# Editing a minibinder against a heterokaryon incompatibility domain protein

The target was a heterokaryon incompatibility protein-domain-containing protein from Sordariales.

Target sequence: MSQYKYSPLKSDSSIRLITFDPSSTPDNSLLTIQLSEAQLSETGSFEALSYTWGDLSDKVPIKIGDQTLMITLNLKSFLKHLKANEATKDQASTYWADQICINQDDIPERNCQVALMAAIYSKSCRTLVWLGEQSPLEAAALELLQDIDMLGFTRDHPVHLALPRVVEVIEARIGE

Starting binder: DERRFRIKNSNFSVDLTLDDLRDFLDSTSSRRSIRANAPALLRILAAIARVLRRTDRGKPRFDRILRRFFEIVFDR

The predicted pose of the binder on its target:
Amino acid sequence: MSQYKYSPLKSDSSIRLITFDPSSTPDNSLLTIQLSEAQLSETGSFEALSYTWGDLSDKVPIKIGDQTLMITLNLKSFLKHLKANEATKDQASTYWADQICINQDDIPERNCQVALMAAIYSKSCRTLVWLGEQSPLEAAALELLQDIDMLGFTRDHPVHLALPRVVEVIEARIGE
Amino acid sequence: DERRFRIKNSNFSVDLTLDDLRDFLDSTSSRRSIRANAPALLRILAAIARVLRRTDRGKPRFDRILRRFFEIVFDR
Repeated sequence: MSQYKYSPLKSDSSIRLITFDPSSTPDNSLLTIQLSEAQLSETGSFEALSYTWGDLSDKVPIKIGDQTLMITLNLKSFLKHLKANEATKDQASTYWADQICINQDDIPERNCQVALMAAIYSKSCRTLVWLGEQSPLEAAALELLQDIDMLGFTRDHPVHLALPRVVEVIEARIGE
Repeated sequence: DERRFRIKNSNFSVDLTLDDLRDFLDSTSSRRSIRANAPALLRILAAIARVLRRTDRGKPRFDRILRRFFEIVFDR
């Protein structure tokens, strides 16, 4: 299987975007993505991915068409979870991730794309922040934030009315 | 206008904004819970900081959020 070779971006304001291959098999199959190119000003909705690259010695393969790209294990885990979420929702999404969407071996392109990053994140409809595999402390903190959101907190609605419930959830999750 | 984040791990997903974080930290009844969960909350805040380093929005608001977090954690 040959190594993926990037085509040059058409302009300094173009970005690559990730979609999952709808024909790929679920679970345990090699993760397969598609890359497309768009002018940043003309992109549709996409979500920007944020994650730590992790240990660069732990690179693993993904497929782009019939070619292979090596990425860090943490990013592959993130993409697998996003693909599983799409299958559950029966709804496709579009993503941007610097490790994949930027040709890291092309120094001029990398410099140009790094300069564009503020605009890329601003144009995205949302930033997805991957914390890696769950830990008990992270689970408790994430549930606390979710409970606040589910209670519909606003500046006009006092959060302290909901907080005893929130504290109870956190203490149950991390105190044990 | 407001930067939207979706914070994820293998089992959870929550949507929030910087205003949500500020409002959570401004609640006086959450101070004990914040101290008890400080390591996990710090990891979430660090992850958001990594995003904001690459944008031109949200940095001053996030700086105030971090200052409030550390005031709560270290105000015995």

Nothing was measured at the bench; every structure and every effect on binding is a model's prediction.

## Round 1: A47→V

Introducing A47→V sharply lowered the binder's predicted affinity. A47, in the second helix, had only grazed target S50, V129 and L131, and with valine no reliable bound arrangement emerged. The helix may have lain too close to the target here to admit a branched side chain. The parent sequence was kept.

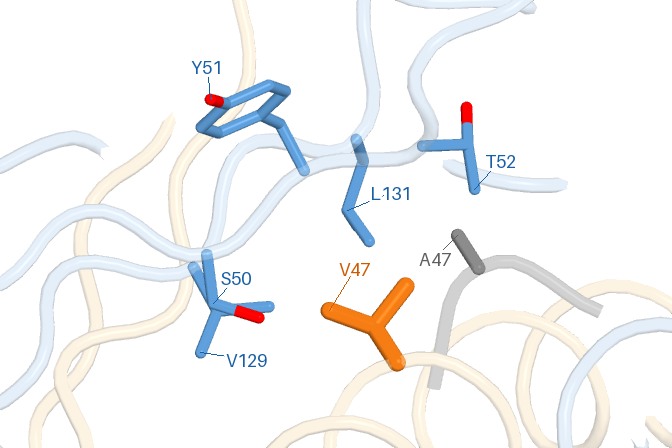
A47→V beside target S50, Y51, T52, V129 and L131, with the old side chain gray, the new one orange and target residues blue. The close-ups each come from a single predicted structure, whose polar contacts are dashed; some don't hold up in repeat predictions, and the text doesn't count them.

## Round 2: R54→Y

R54→Y came out level with the parent sequence in predicted binding. In the second helix, tyrosine rested against target M117 and Y121 as arginine had, suggesting that a ring could stand in for the long arginine side chain. Binder K8 gained contact with target H81, while binder T55 left target Y121. The edit was not retained.

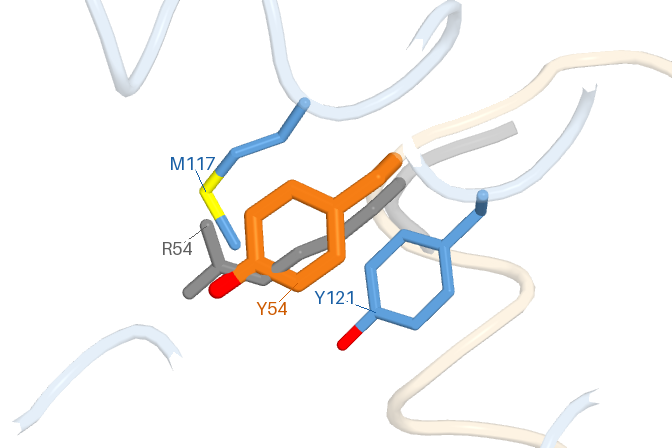
R54→Y with target M117 and Y121, the old binder overlaid on the new pose.

## Round 3: S10→G

In modelled binding, the S10→G variant was improved. S10, in the loop between the binder's strands, had hydrogen-bonded to target E133 and the backbone of Q134. Glycine instead made a backbone-to-backbone bond with target G132. The binder shifted, its N9 bonding to the backbone of target G132 and E133 and its K8 reaching target F78. Glycine's flexibility probably let the turn fit the target loop more closely. This became the parent sequence.

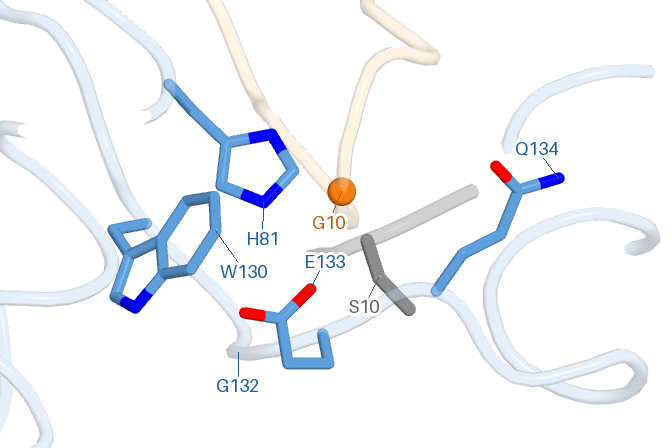
S10→G near target H81, W130, G132, E133 and Q134.

## Round 4: K8→I

The K8→I substitution enhanced predicted affinity. In the first strand, lysine had lain against target F78, L82 and W130; isoleucine touched F78, H81 and W130 and preserved the backbone pairing with V129 and L131. An uncharged, strand-favoring side chain plausibly suited this aromatic patch better. Target H81 also traded a hydrogen bond with binder N11 for one with the G10 backbone. The edit was carried forward.

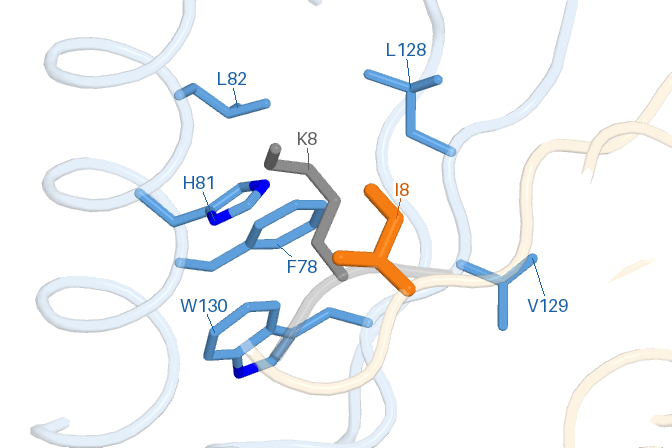
K8→I among target F78, H81, L82, L128, V129 and W130.

## Round 5: L16→F + R53→E

L16→F + R53→E was flagged as probably much looser than the parent sequence. Position 16, in the second strand, only brushed target L145 before and after. R53, in the second helix, had lightly touched target R173, whereas glutamate found no lasting partner. The binder moved, but these faint contacts did not explain the size of the loss or identify the responsible edit. Both were dropped.

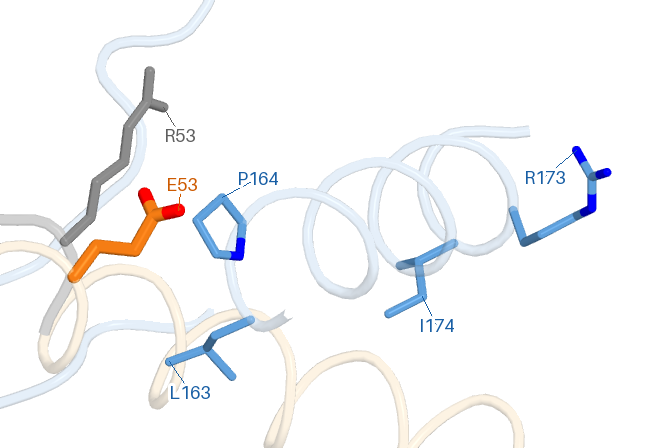
R53→E near target L163, P164, R173 and I174.

## Round 6: L41→Y

When introduced into the binder, L41→Y impaired predicted binding. Leucine, in the second helix, had sat against target A141 and L145, while tyrosine met L163 and V167 in a shifted pose. New contacts formed with target V159, A162 and I170, but binder I7 left target L142 and binder N9 lost target Q134 and S135. The larger, more polar ring seemed to fit the original hydrophobic site poorly. Leucine stayed.

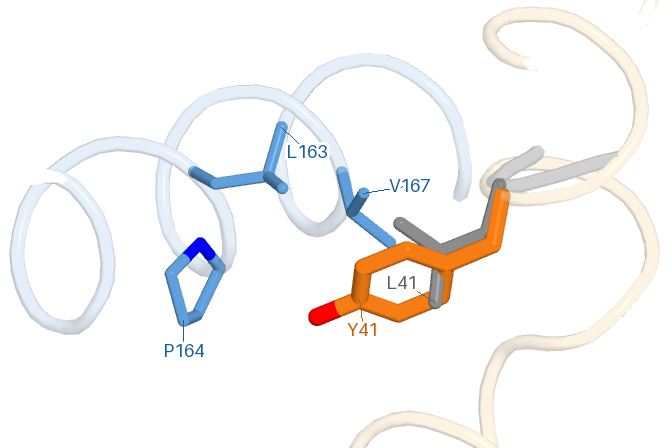
L41→Y with target L163, P164 and V167, the old binder overlaid on the new pose.

## Round 7: F5→I + T55→V

Introducing F5→I + T55→V lowered computed affinity. In the first strand, position 5 exchanged contact with target T127 for V129. Position 55, in the loop after the second helix, still touched target Y121, but binder V51 no longer did. Looser packing around T127 and Y121 may have been the cost, although neither edit was tried alone. The pair was discarded.

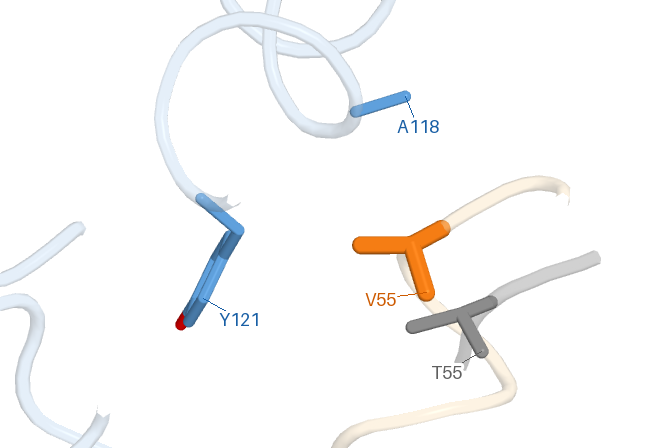
T55→V beside target A118 and Y121.

## Round 8: R6→F

R6→F was predicted to fall behind the parent sequence. In the first strand, phenylalanine kept the packing on target R126 and L128 and the backbone bonds to T127 and V129, and it removed a positive charge near target K89 and R126. Despite that apparent relief, binder R4, F5 and G10 lost their contacts with target R126, T127 and H81, respectively. The ring may have unsettled the strand, outweighing small gains elsewhere. Arginine was kept.

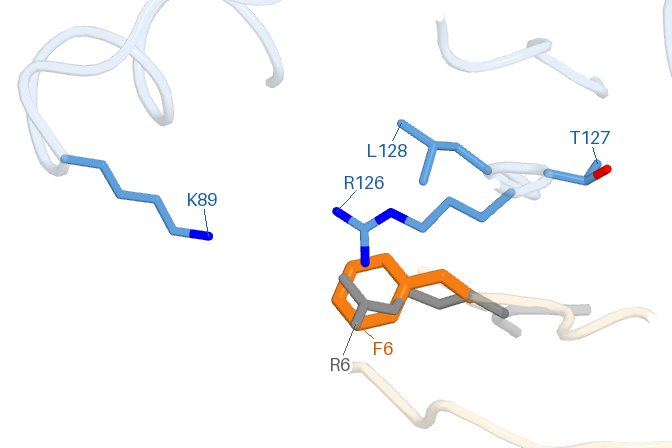
R6→F near target K89, R126, T127 and L128.

## Round 9: A38→M + R50→N

Binding-wise, the A38→M + R50→N variant was essentially unchanged in the model. Both positions lay in the second helix. A38 had skimmed target V159, and R50 had touched target T52 near the like-charged R173; neither replacement held a persistent contact. Binder N9 also left target L131, and the salt bridge from binder R54 to target D98 disappeared. These contacts were perhaps dispensable, or their loss was offset by reduced repulsion. The parent sequence stood.

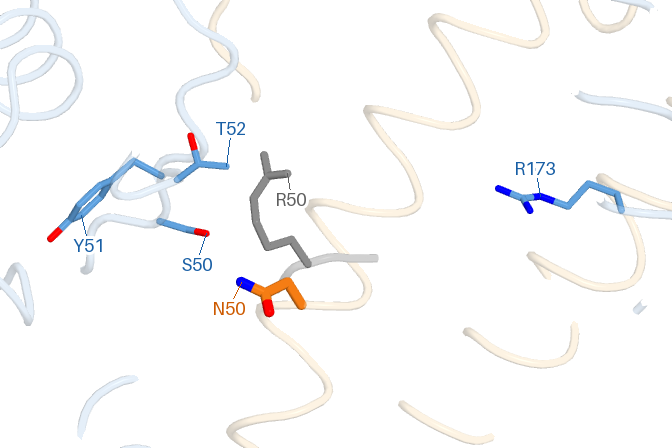
R50→N near target S50, Y51, T52 and R173.

## Round 10: V14→A + D23→R

The V14→A + D23→R double substitution enhanced predicted affinity. In the second strand, valine had touched target L142, L145 and Q146, whereas alanine reached only L142. Position 23, in the first helix, had no stable target contact with either side chain, and binder I8 lost target F78. The contacts did not explain the gain, and neither edit could be credited alone. Both entered the parent sequence.

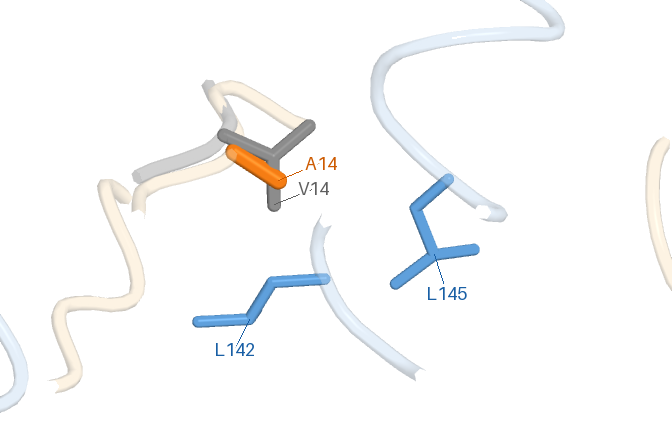
V14→A with target L142 and L145, the old binder overlaid on the new pose.

## Round 11: R54→L + G58→E

R54→L + G58→E was flagged as likely to bind far more loosely than the parent sequence. Leucine packed against target M117, A118 and Y121 but gave up arginine's salt bridge to D98 and hydrogen bond to Y121. Binder T55 and R4 also lost contacts, while loop position 58 stayed clear of the target. Losing the salt bridge seemed an insufficient explanation, since it had vanished without a net penalty in round 9. Leucine's lack of a polar tip, which both arginine and tyrosine have, or the loss of a flexible loop glycine could have contributed. Neither edit was kept.

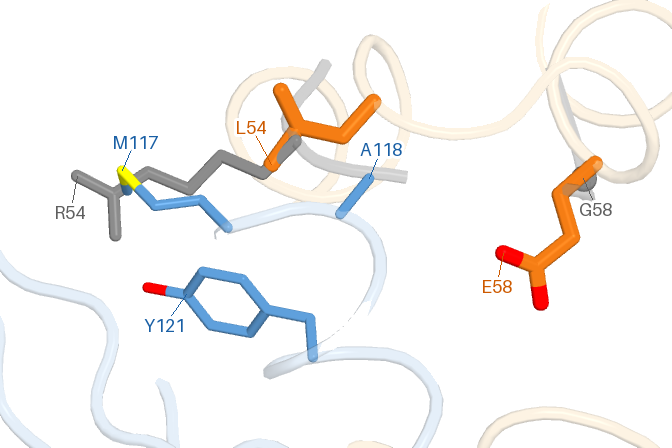
R54→L + G58→E with target M117, A118 and Y121, the old binder overlaid on the new pose.

## Round 12: I7→V

Placed in the binder, I7→V had no appreciable effect on modelled binding. The shorter side chain in the first strand lost target V129 but still touched L131 and L142. Valine, also branched and hydrophobic, apparently preserved enough of the packing. Isoleucine remained in the parent sequence.

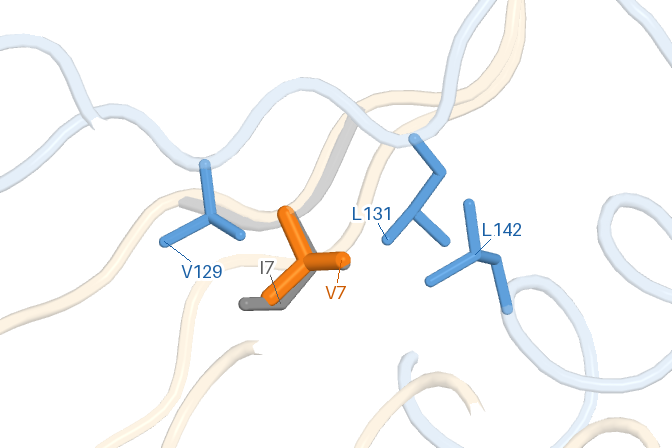
I7→V with target V129, L131 and L142, the old binder overlaid on the new pose.

## Round 13: R43→E

Introducing R43→E reduced the expected affinity. Arginine, in the second helix, had packed against target E138 and formed a salt bridge with it. Glutamate placed a negative charge beside that same residue, and a new salt bridge to target R165 apparently failed to compensate. The edit was rejected.

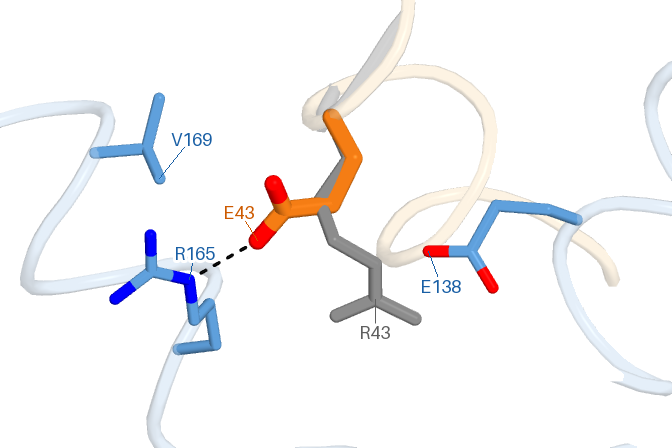
R43→E with target E138, R165 and V169, the old binder overlaid on the new pose.

## Round 14: S33→W + K59→R

S33→W + K59→R came out far behind the parent sequence in predicted binding. In the second helix, serine had touched target L144, and tryptophan extended this to L145, F153 and I170. Position 59, in the third helix, made no lasting contact either way. The pose changed, separating binder L41, I44 and R54 from target A141, L142 and Y121, respectively. Tryptophan may have levered the helix out of place, though it was not tried alone. Both edits were dropped.

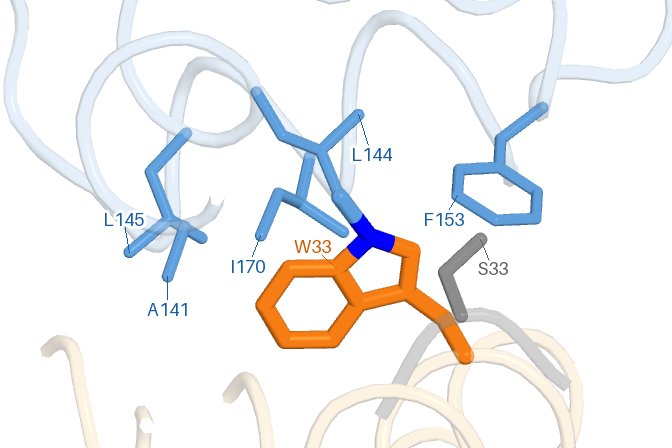
S33→W among target A141, L144, L145, F153 and I170.

## Round 15: V51→Y

Computed binding of the V51→Y variant was severely impaired. Tyrosine, in the second helix, touched target Y121 and T127 just as valine had, but the binder was displaced. The space was probably too tight for an aromatic ring. Valine was retained.

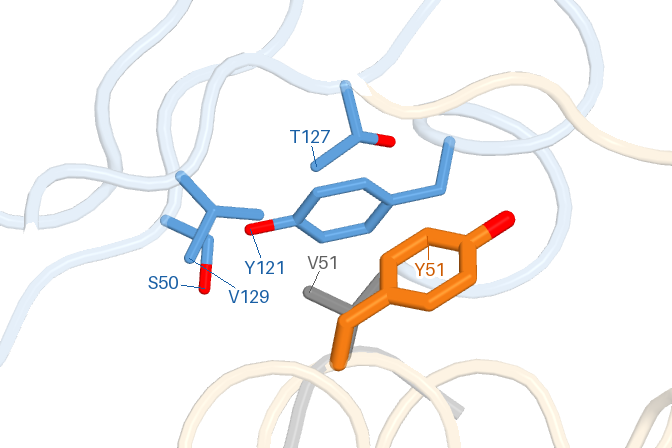
V51→Y among target S50, Y121, T127 and V129.

## The final design

The best design combined S10→G, K8→I and V14→A + D23→R. It was predicted to bind far better than the starting binder, with a confidently modelled interface.

Final binder: DERRFRIINGNFSADLTLDDLRRFLDSTSSRRSIRANAPALLRILAAIARVLRRTDRGKPRFDRILRRFFEIVFDR

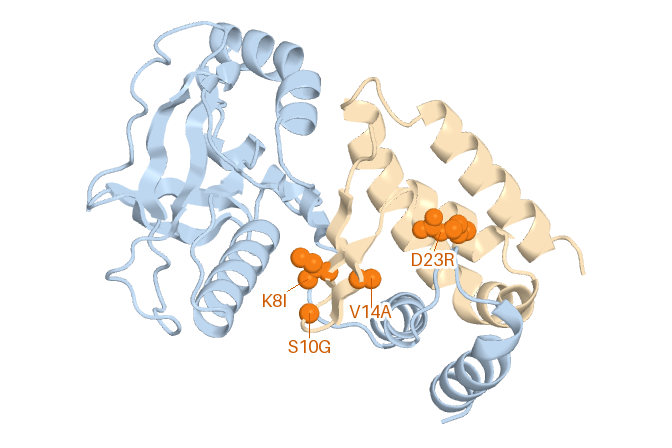
The final complex, with the target pale blue, the binder pale orange and side chains that differ from the start as orange spheres.

## What this target wants from a binder

The predictions favor a binder strand, residues 4 to 8, that pairs through its backbone with target T127, V129 and L131. Along it, they prefer arginine over phenylalanine at 6, accept isoleucine or valine at 7, and prefer isoleucine over lysine at 8, facing target H81 and W130. Glycine at 10 suits the following turn, where binder N9 bonds to the target loop backbone.

Hydrophobic binder residues F12, A14, L16, F24, L41 and I44 cover the target helix around A141 to I148, with alanine at 14 supported only together with arginine at 23. Binder position 43 favors a positive charge opposite target E138. Binder V51, R54 and T55 gather around target Y121, and tyrosine was also tolerated at 54.

Above all, the predictions argue against added bulk along the second helix: they favor alanine at 47, valine at 51, leucine at 41 and, less certainly, serine at 33. New contacts there were no advantage when they came with a displaced binder.